# Reshaping a helical minibinder against a Syndetin C-terminal domain protein

The target was a Syndetin C-terminal domain-containing protein from flowering plants (Mesangiospermae), and the sequence used may be a single domain of it. Its binding site was a mostly helical surface, rich in leucine and other hydrophobic residues, with several glycines and a few polar or charged groups among them.

Target sequence: MWMQHACQIQDLLLEYGLEIVAETLIEGLSHVRRCTDEGRALMSLDLQVLINGLQHFVSINVKPKLQTVETFVKAYYLPETEYVHWARSHPEYSKTQVIGLVNLVAMTKSWKRKIRLEVLEKIEASVI

The binder was a 64-residue minibinder that laid two helices against this surface.

Starting binder sequence: MKKSKAISRFESVVDQIADTFLHLLFRRSDEDDEDDEEREREAEETFEQAIEDFLEAAEELLDD

Each design was made by mutating the incumbent, the best binder so far, and was then compared with it. All structures and changes in binding described here were predicted by computation, not measured. Mutations always refer to the binder, and target residues are identified as such.

## 1. Ala18Met/Leu61His

Binder Ala18, in the first helix, rested against target Val21 and Thr24, while binder Leu61, near the end of the second, touched target Leu13. The double mutant ranked worse than the starting binder and could not be placed reliably on the target. Methionine may have crowded a close helix contact, or histidine may have suited a leucine partner poorly, but the two effects could not be separated.

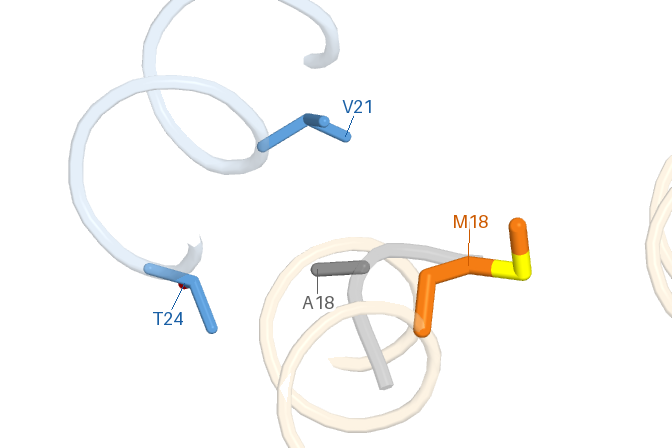
Ala18Met laid onto the earlier design's pose beside target Val21 and Thr24, with the old side chain in gray, the new one in orange and target residues in blue. In every panel, a dashed line is a polar contact in that particular model; some don't hold up in repeat predictions, and the text doesn't count them.

## 2. Val14Glu

In the binder's first helix, Val14 lay over target Gly17 and Ile20. With glutamate there, the design ranked worse, and no dependable binding arrangement emerged. Glycine has no side chain, so it lets a neighbouring helix approach closely. A longer, charged residue probably found too little room there, and no partner to compensate for the water it would lose.

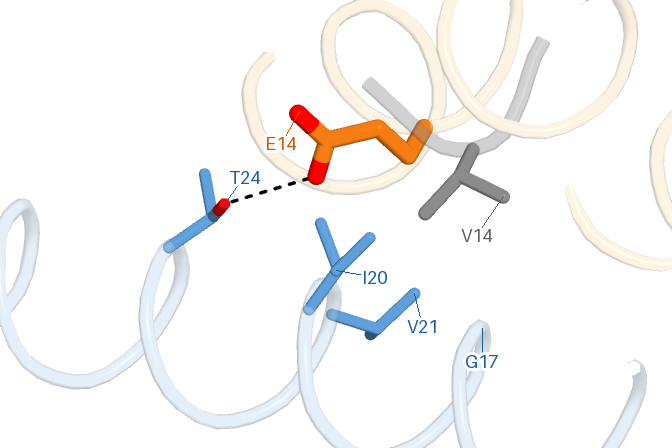
Val14Glu with target Gly17, Ile20, Val21 and Thr24.

## 3. Phe47Val

Phe47, in the binder's second helix, leaned on target Leu50. Replacing it with valine left the ranking about the same, so the starting binder remained the incumbent. Valine still reached target Leu50, which suggests that this contact did not need a large aromatic ring.

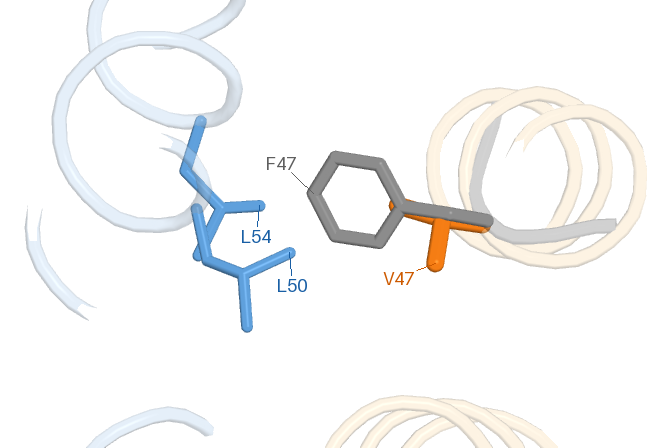
Phe47Val beside target Leu50 and Leu54.

## 4. Phe21Tyr/Leu22Phe/Phe47Leu/Glu59Val

In the first helix, binder Phe21 touched target Leu25 and Leu50, and binder Leu22 touched target Leu25 and Gly28. In the second, binder Phe47 met target Leu50, while binder Glu59 had no steady partner. The combination ranked worse and gave no trustworthy model of the complex. A hydroxyl among leucines or a bulky ring against a glycine could have been unfavourable, although no single mutation could be blamed.

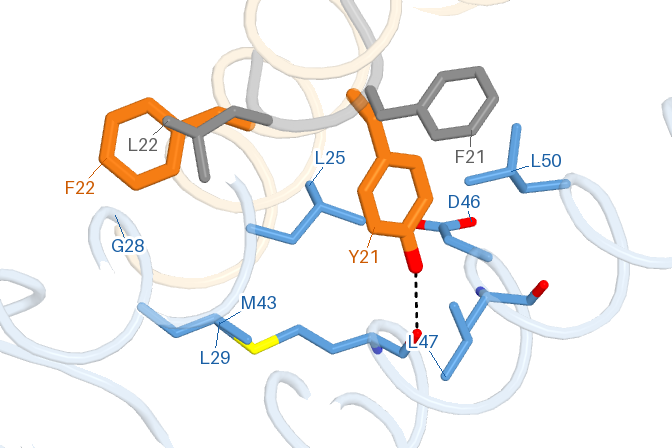
Phe21Tyr and Leu22Phe among target residues including Leu25, Gly28, Asp46 and Leu50.

## 5. Phe10Tyr/Ser29Phe

Binder Phe10 covered target Leu13 and Gly17. At the far end of the same helix, binder Ser29 only grazed target Val32, Arg34, Cys35 and Met43. This pair ranked worse, leaving the binder's position uncertain. The cost may have come from adding polarity to a hydrophobic contact, from putting a ring where a small serine had fitted, or from both.

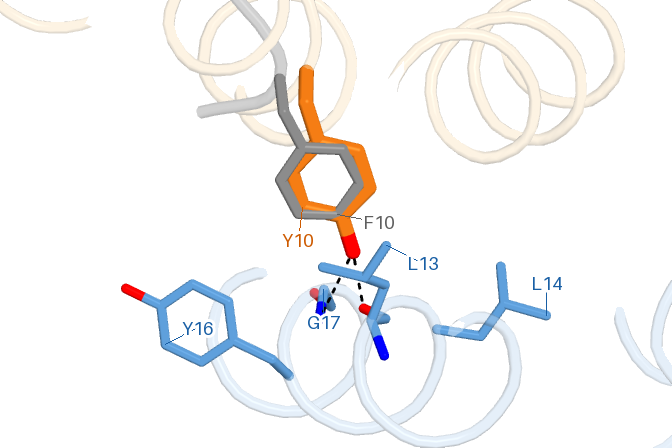
Phe10Tyr with target Leu13, Leu14, Tyr16 and Gly17.

## 6. Leu55Ala

Leu55, in the binder's second helix, sat against target Phe57. The alanine version ranked better and became the incumbent.

Alanine kept the contact with target Phe57, and new contacts appeared elsewhere: binder Phe10 reached target Leu14, binder Ile17 met target Leu50, and binder Ile51 met target Gly53. A plausible reading is that leucine had propped the surfaces apart, and that trimming it let both helices settle. One side chain can influence packing well beyond its own neighbours.

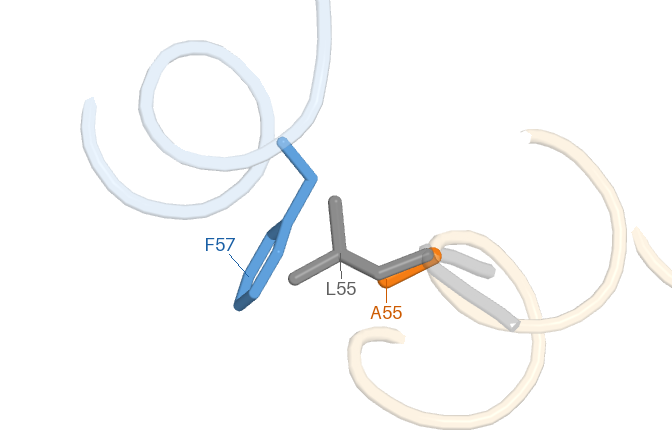
Leu55Ala beside target Phe57, with the two binders overlaid.

## 7. Ala18Leu

Binder Ala18 pointed its methyl group toward target Val21 and Thr24. Leucine in its place ranked far worse, with no credible bound structure. Because this mutation stood alone, the loss could be assigned to position 18. The helices probably passed too closely to admit a larger side chain, even a hydrophobic one, which would also fit the methionine in design 1.

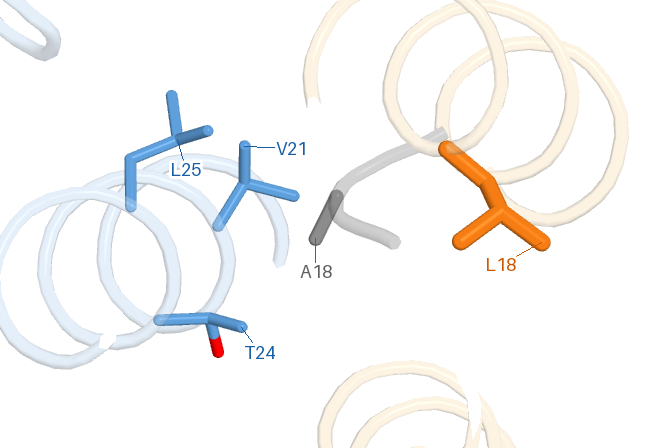
Ala18Leu with target Val21, Thr24 and Leu25.

## 8. Phe21Leu/Leu25Asp/Phe47Leu/Leu62Ile

In the incumbent, binder Phe21 lay among target Leu25, Asp46, Leu47 and Leu50, and binder Leu25 touched target Leu29, Met43 and Asp46. Binder Phe47 met target Val49 and Leu50, and binder Leu62 met target Gln10.

Together the four mutations ranked far worse, and the prediction settled on no clear complex. Leu25Asp was the most obvious chemical suspect, since it would put a negative charge in a hydrophobic patch beside target Asp46. The other three may also have contributed.

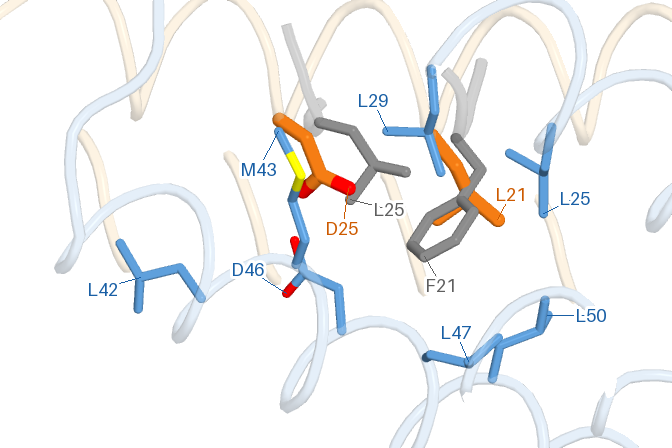
Phe21Leu and Leu25Asp among target residues including Leu25, Leu29, Met43, Asp46 and Leu50.

## 9. Asp15Ile/Phe54Trp

Asp15, in the binder's first helix, made no lasting contact, while Phe54 in its second helix touched target Leu54. The design ranked far worse and could not be positioned with any certainty. The contacts did not explain the loss, and it could not be assigned to either mutation alone.

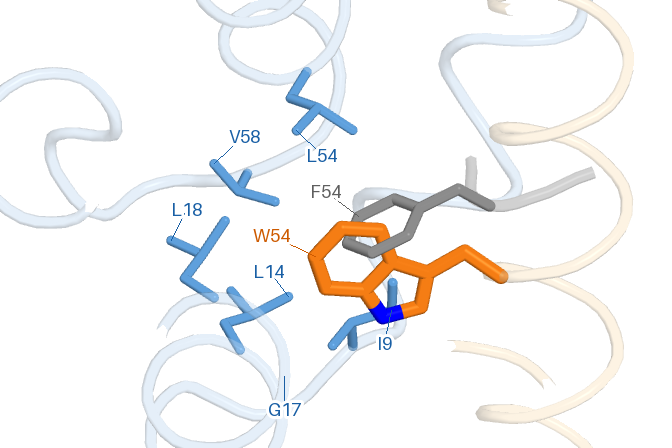
Phe54Trp with target Ile9, Leu14, Gly17, Leu18, Leu54 and Val58.

## 10. Val14Ala/Leu25Met/Ser29Ala/Phe47Leu

Binder Val14 faced target Gly17 and Ile20, and binder Leu25 faced target Leu29, Met43 and Asp46. Binder Ser29 touched target Cys35, and binder Phe47 touched target Val49 and Leu50. This set ranked better, and all four mutations joined Leu55Ala in the incumbent.

Binder Ala14 kept both of valine's partners. Binder Met25 held target Leu29 and Met43 but left target Asp46, binder Ala29 nestled against target Gly39 and Met43, and binder Leu47 only brushed target Leu50. Target Tyr16 gained packing from binder Phe10 and Glu11, plus a hydrogen bond from the latter. Meanwhile, binder Phe10, Ile17 and Leu24 lost their respective contacts with target Leu14, Leu50 and Asp46.

Alanines opposite glycines may have allowed a closer fit, with flexible methionine adapting to the surface between them. The gain, however, belonged to the set as a whole.

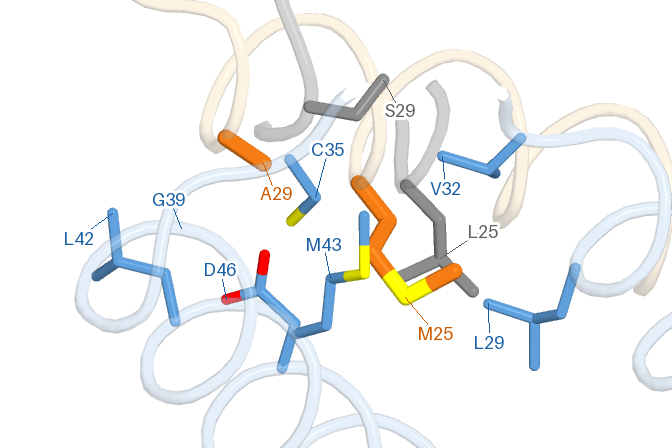
Leu25Met and Ser29Ala among target residues including Leu29, Cys35, Gly39, Met43 and Asp46.

## 11. Phe10Met/Ile17Val/Ala18Lys/Glu52Pro

Binder Phe10 lay against target Leu13, Tyr16 and Gly17, and binder Ile17 against target Val21. Binder Ala18 touched target Val21, Thr24 and Leu25, and binder Glu52 touched target Phe57. The result ranked far worse, with no reliable fit to inspect. Lysine probably overfilled position 18, as leucine had seemed to. Proline, which lacks a backbone amide hydrogen, may also have disrupted the second helix, though neither effect was isolated.

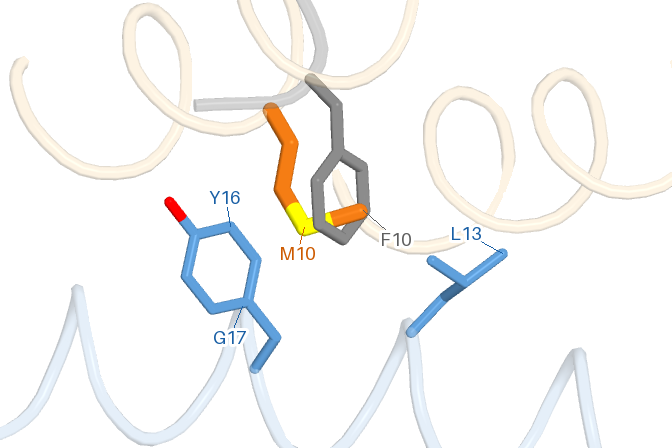
Phe10Met beside target Leu13, Tyr16 and Gly17.

## 12. Phe54Trp/Leu62Val

By now, binder Phe54 sat among target Leu14, Gly17, Leu18 and Val58, and binder Leu62 touched target Ile9, Gln10 and Leu13. The pair ranked better, and both mutations were carried forward.

Binder Trp54 kept phenylalanine's partners and added target Leu54. Binder Val62 met target Ala6, Ile9 and Gln10, while binder Ala55 lost touch with target Phe57. The larger ring plausibly filled the hydrophobic hollow more fully, though valine may have shared the credit. Tryptophan had also appeared in design 9, so that loss probably reflected Asp15Ile or the different surrounding sequence.

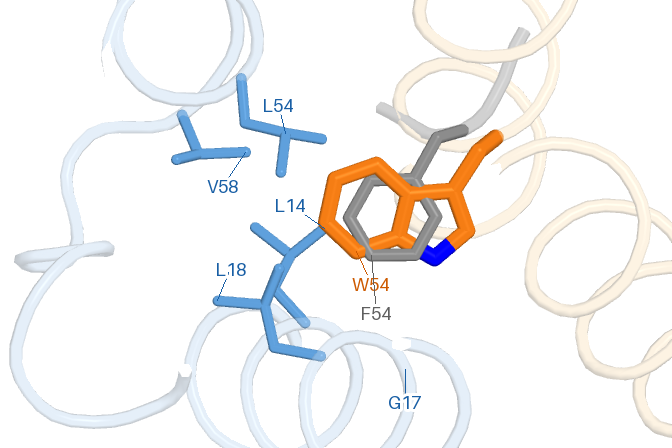
Phe54Trp with target Leu14, Gly17, Leu18, Leu54 and Val58.

## 13. Met25Phe

Binder Met25 lay against target Leu29 and Met43. Phenylalanine at this position ranked worse. The ring gave up both hydrophobic partners and touched target Asp46 instead. Binder Leu22 picked up target Leu29, but binder Arg28 lost its packing against target Asp46, and binder Ala29 lost target Met43. A rigid ring apparently could not follow the surface as methionine's flexible chain had.

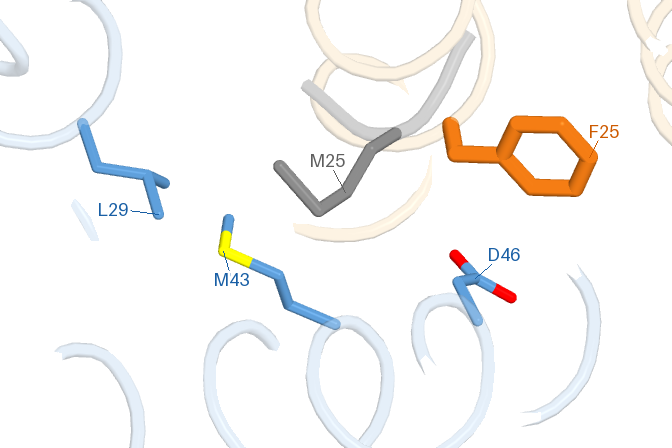
Met25Phe with target Leu29, Met43 and Asp46.

## 14. Leu22Asn/Glu52Lys/Trp54Phe/Ala57Thr

Binder Leu22 covered target Leu25 and Gly28, and binder Glu52 touched target Phe57. Binder Trp54 occupied the hollow formed by target Leu14, Gly17, Leu18, Leu54 and Val58, while binder Ala57 had no regular partner. This design ranked worse than the incumbent.

Binder Asn22 lost target Gly28, and binder Phe54 lost target Val58. Binder Lys52 still met target Phe57, and binder Thr57 remained without a steady contact. Binder Phe26 and Ala55 gained target Gly28 and Phe57, respectively. Reduced hydrophobic coverage at positions 22 and 54 was a likely, but unisolated, cause.

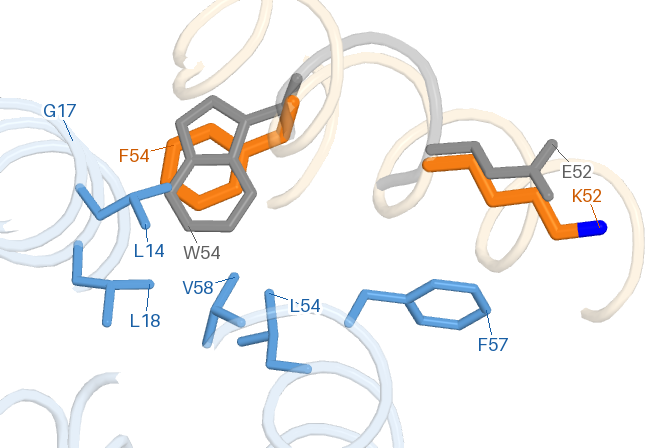
Trp54Phe and Glu52Lys among target residues including Leu14, Leu18, Leu54, Phe57 and Val58.

## 15. Phe21Leu

The ring of binder Phe21 reached target Leu25, Asp46, Leu47 and Leu50. Shrinking it to leucine made the design rank worse. Leucine no longer reached target Leu47, and its neighbours rearranged. Binder Met25 moved from target Leu29 to target Asp46 and Leu47, binder Leu22 replaced binder Phe26 on target Leu29, and binder Ala29 lost target Met43. The ring probably both filled its own pocket and kept nearby side chains on their partners.

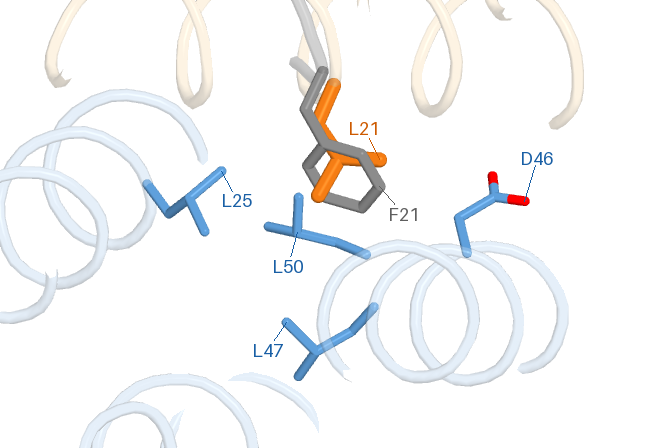
Phe21Leu with target Leu25, Asp46, Leu47 and Leu50.

## 16. Glu52Lys

Glu52, in the binder's second helix, lay against target Phe57. With its charge reversed, the design ranked about the same, and the incumbent was kept. Lysine made the same contact, presumably through the hydrocarbon stretch that both side chains possess. This suggests that the loss in design 14 arose from its other mutations.

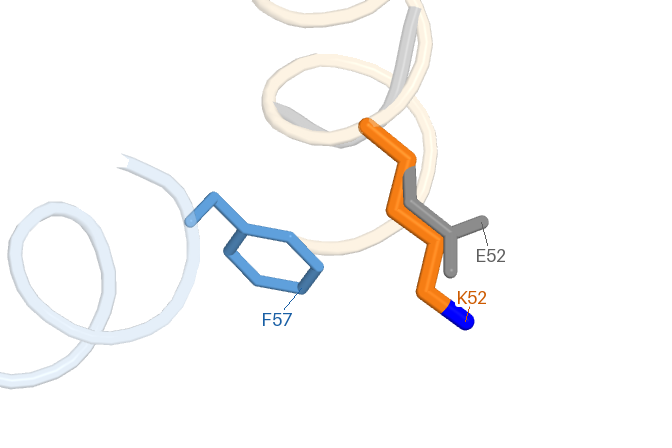
Glu52Lys beside target Phe57.

## The final binder and what the target wants

Design 12 was the best overall. It carried Val14Ala/Leu25Met/Ser29Ala/Phe47Leu/Phe54Trp/Leu55Ala/Leu62Val and ranked far better than the starting binder, with a confidently predicted interface.

Final binder sequence: MKKSKAISRFESVADQIADTFLHLMFRRADEDDEDDEEREREAEETLEQAIEDWAEAAEELVDD

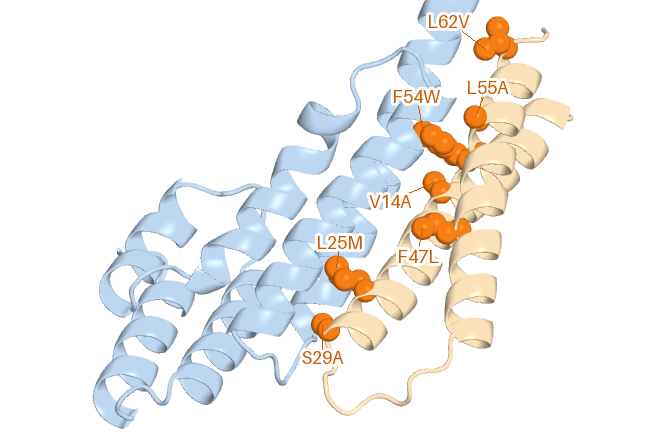
The whole final complex, with the target in pale blue, the binder in pale orange and side chains that differ from the start as orange spheres.

The predictions favoured a hydrophobic face that mixed large and small side chains. Binder position 21 preferred phenylalanine to leucine, and position 25 preferred methionine to phenylalanine. Tryptophan at 54, favoured together with valine at 62, filled a leucine-rich hollow. Binder Phe10, Leu22, Phe26, Ile51 and Leu61 extended the face, although none was tested alone.

Where the helices passed closely, the best model used alanine, at binder positions 14, 18, 29 and 55. Single mutations supported that choice directly at 18 and 55. The modelled polar contacts were hydrogen bonds from binder Glu11 to target Tyr16 and from binder Asp15 to target Thr24, and a salt bridge from binder Arg28 to target Asp46. Binder position 47 tolerated a smaller hydrophobic residue, and 52 tolerated either charge.

The predictions argued most clearly against bulk at binder position 18, glutamate at 14, leucine at 21 and a rigid ring at 25. On the weaker evidence of combined mutations, they also discouraged aspartate at 25, asparagine at 22 and proline within the second helix.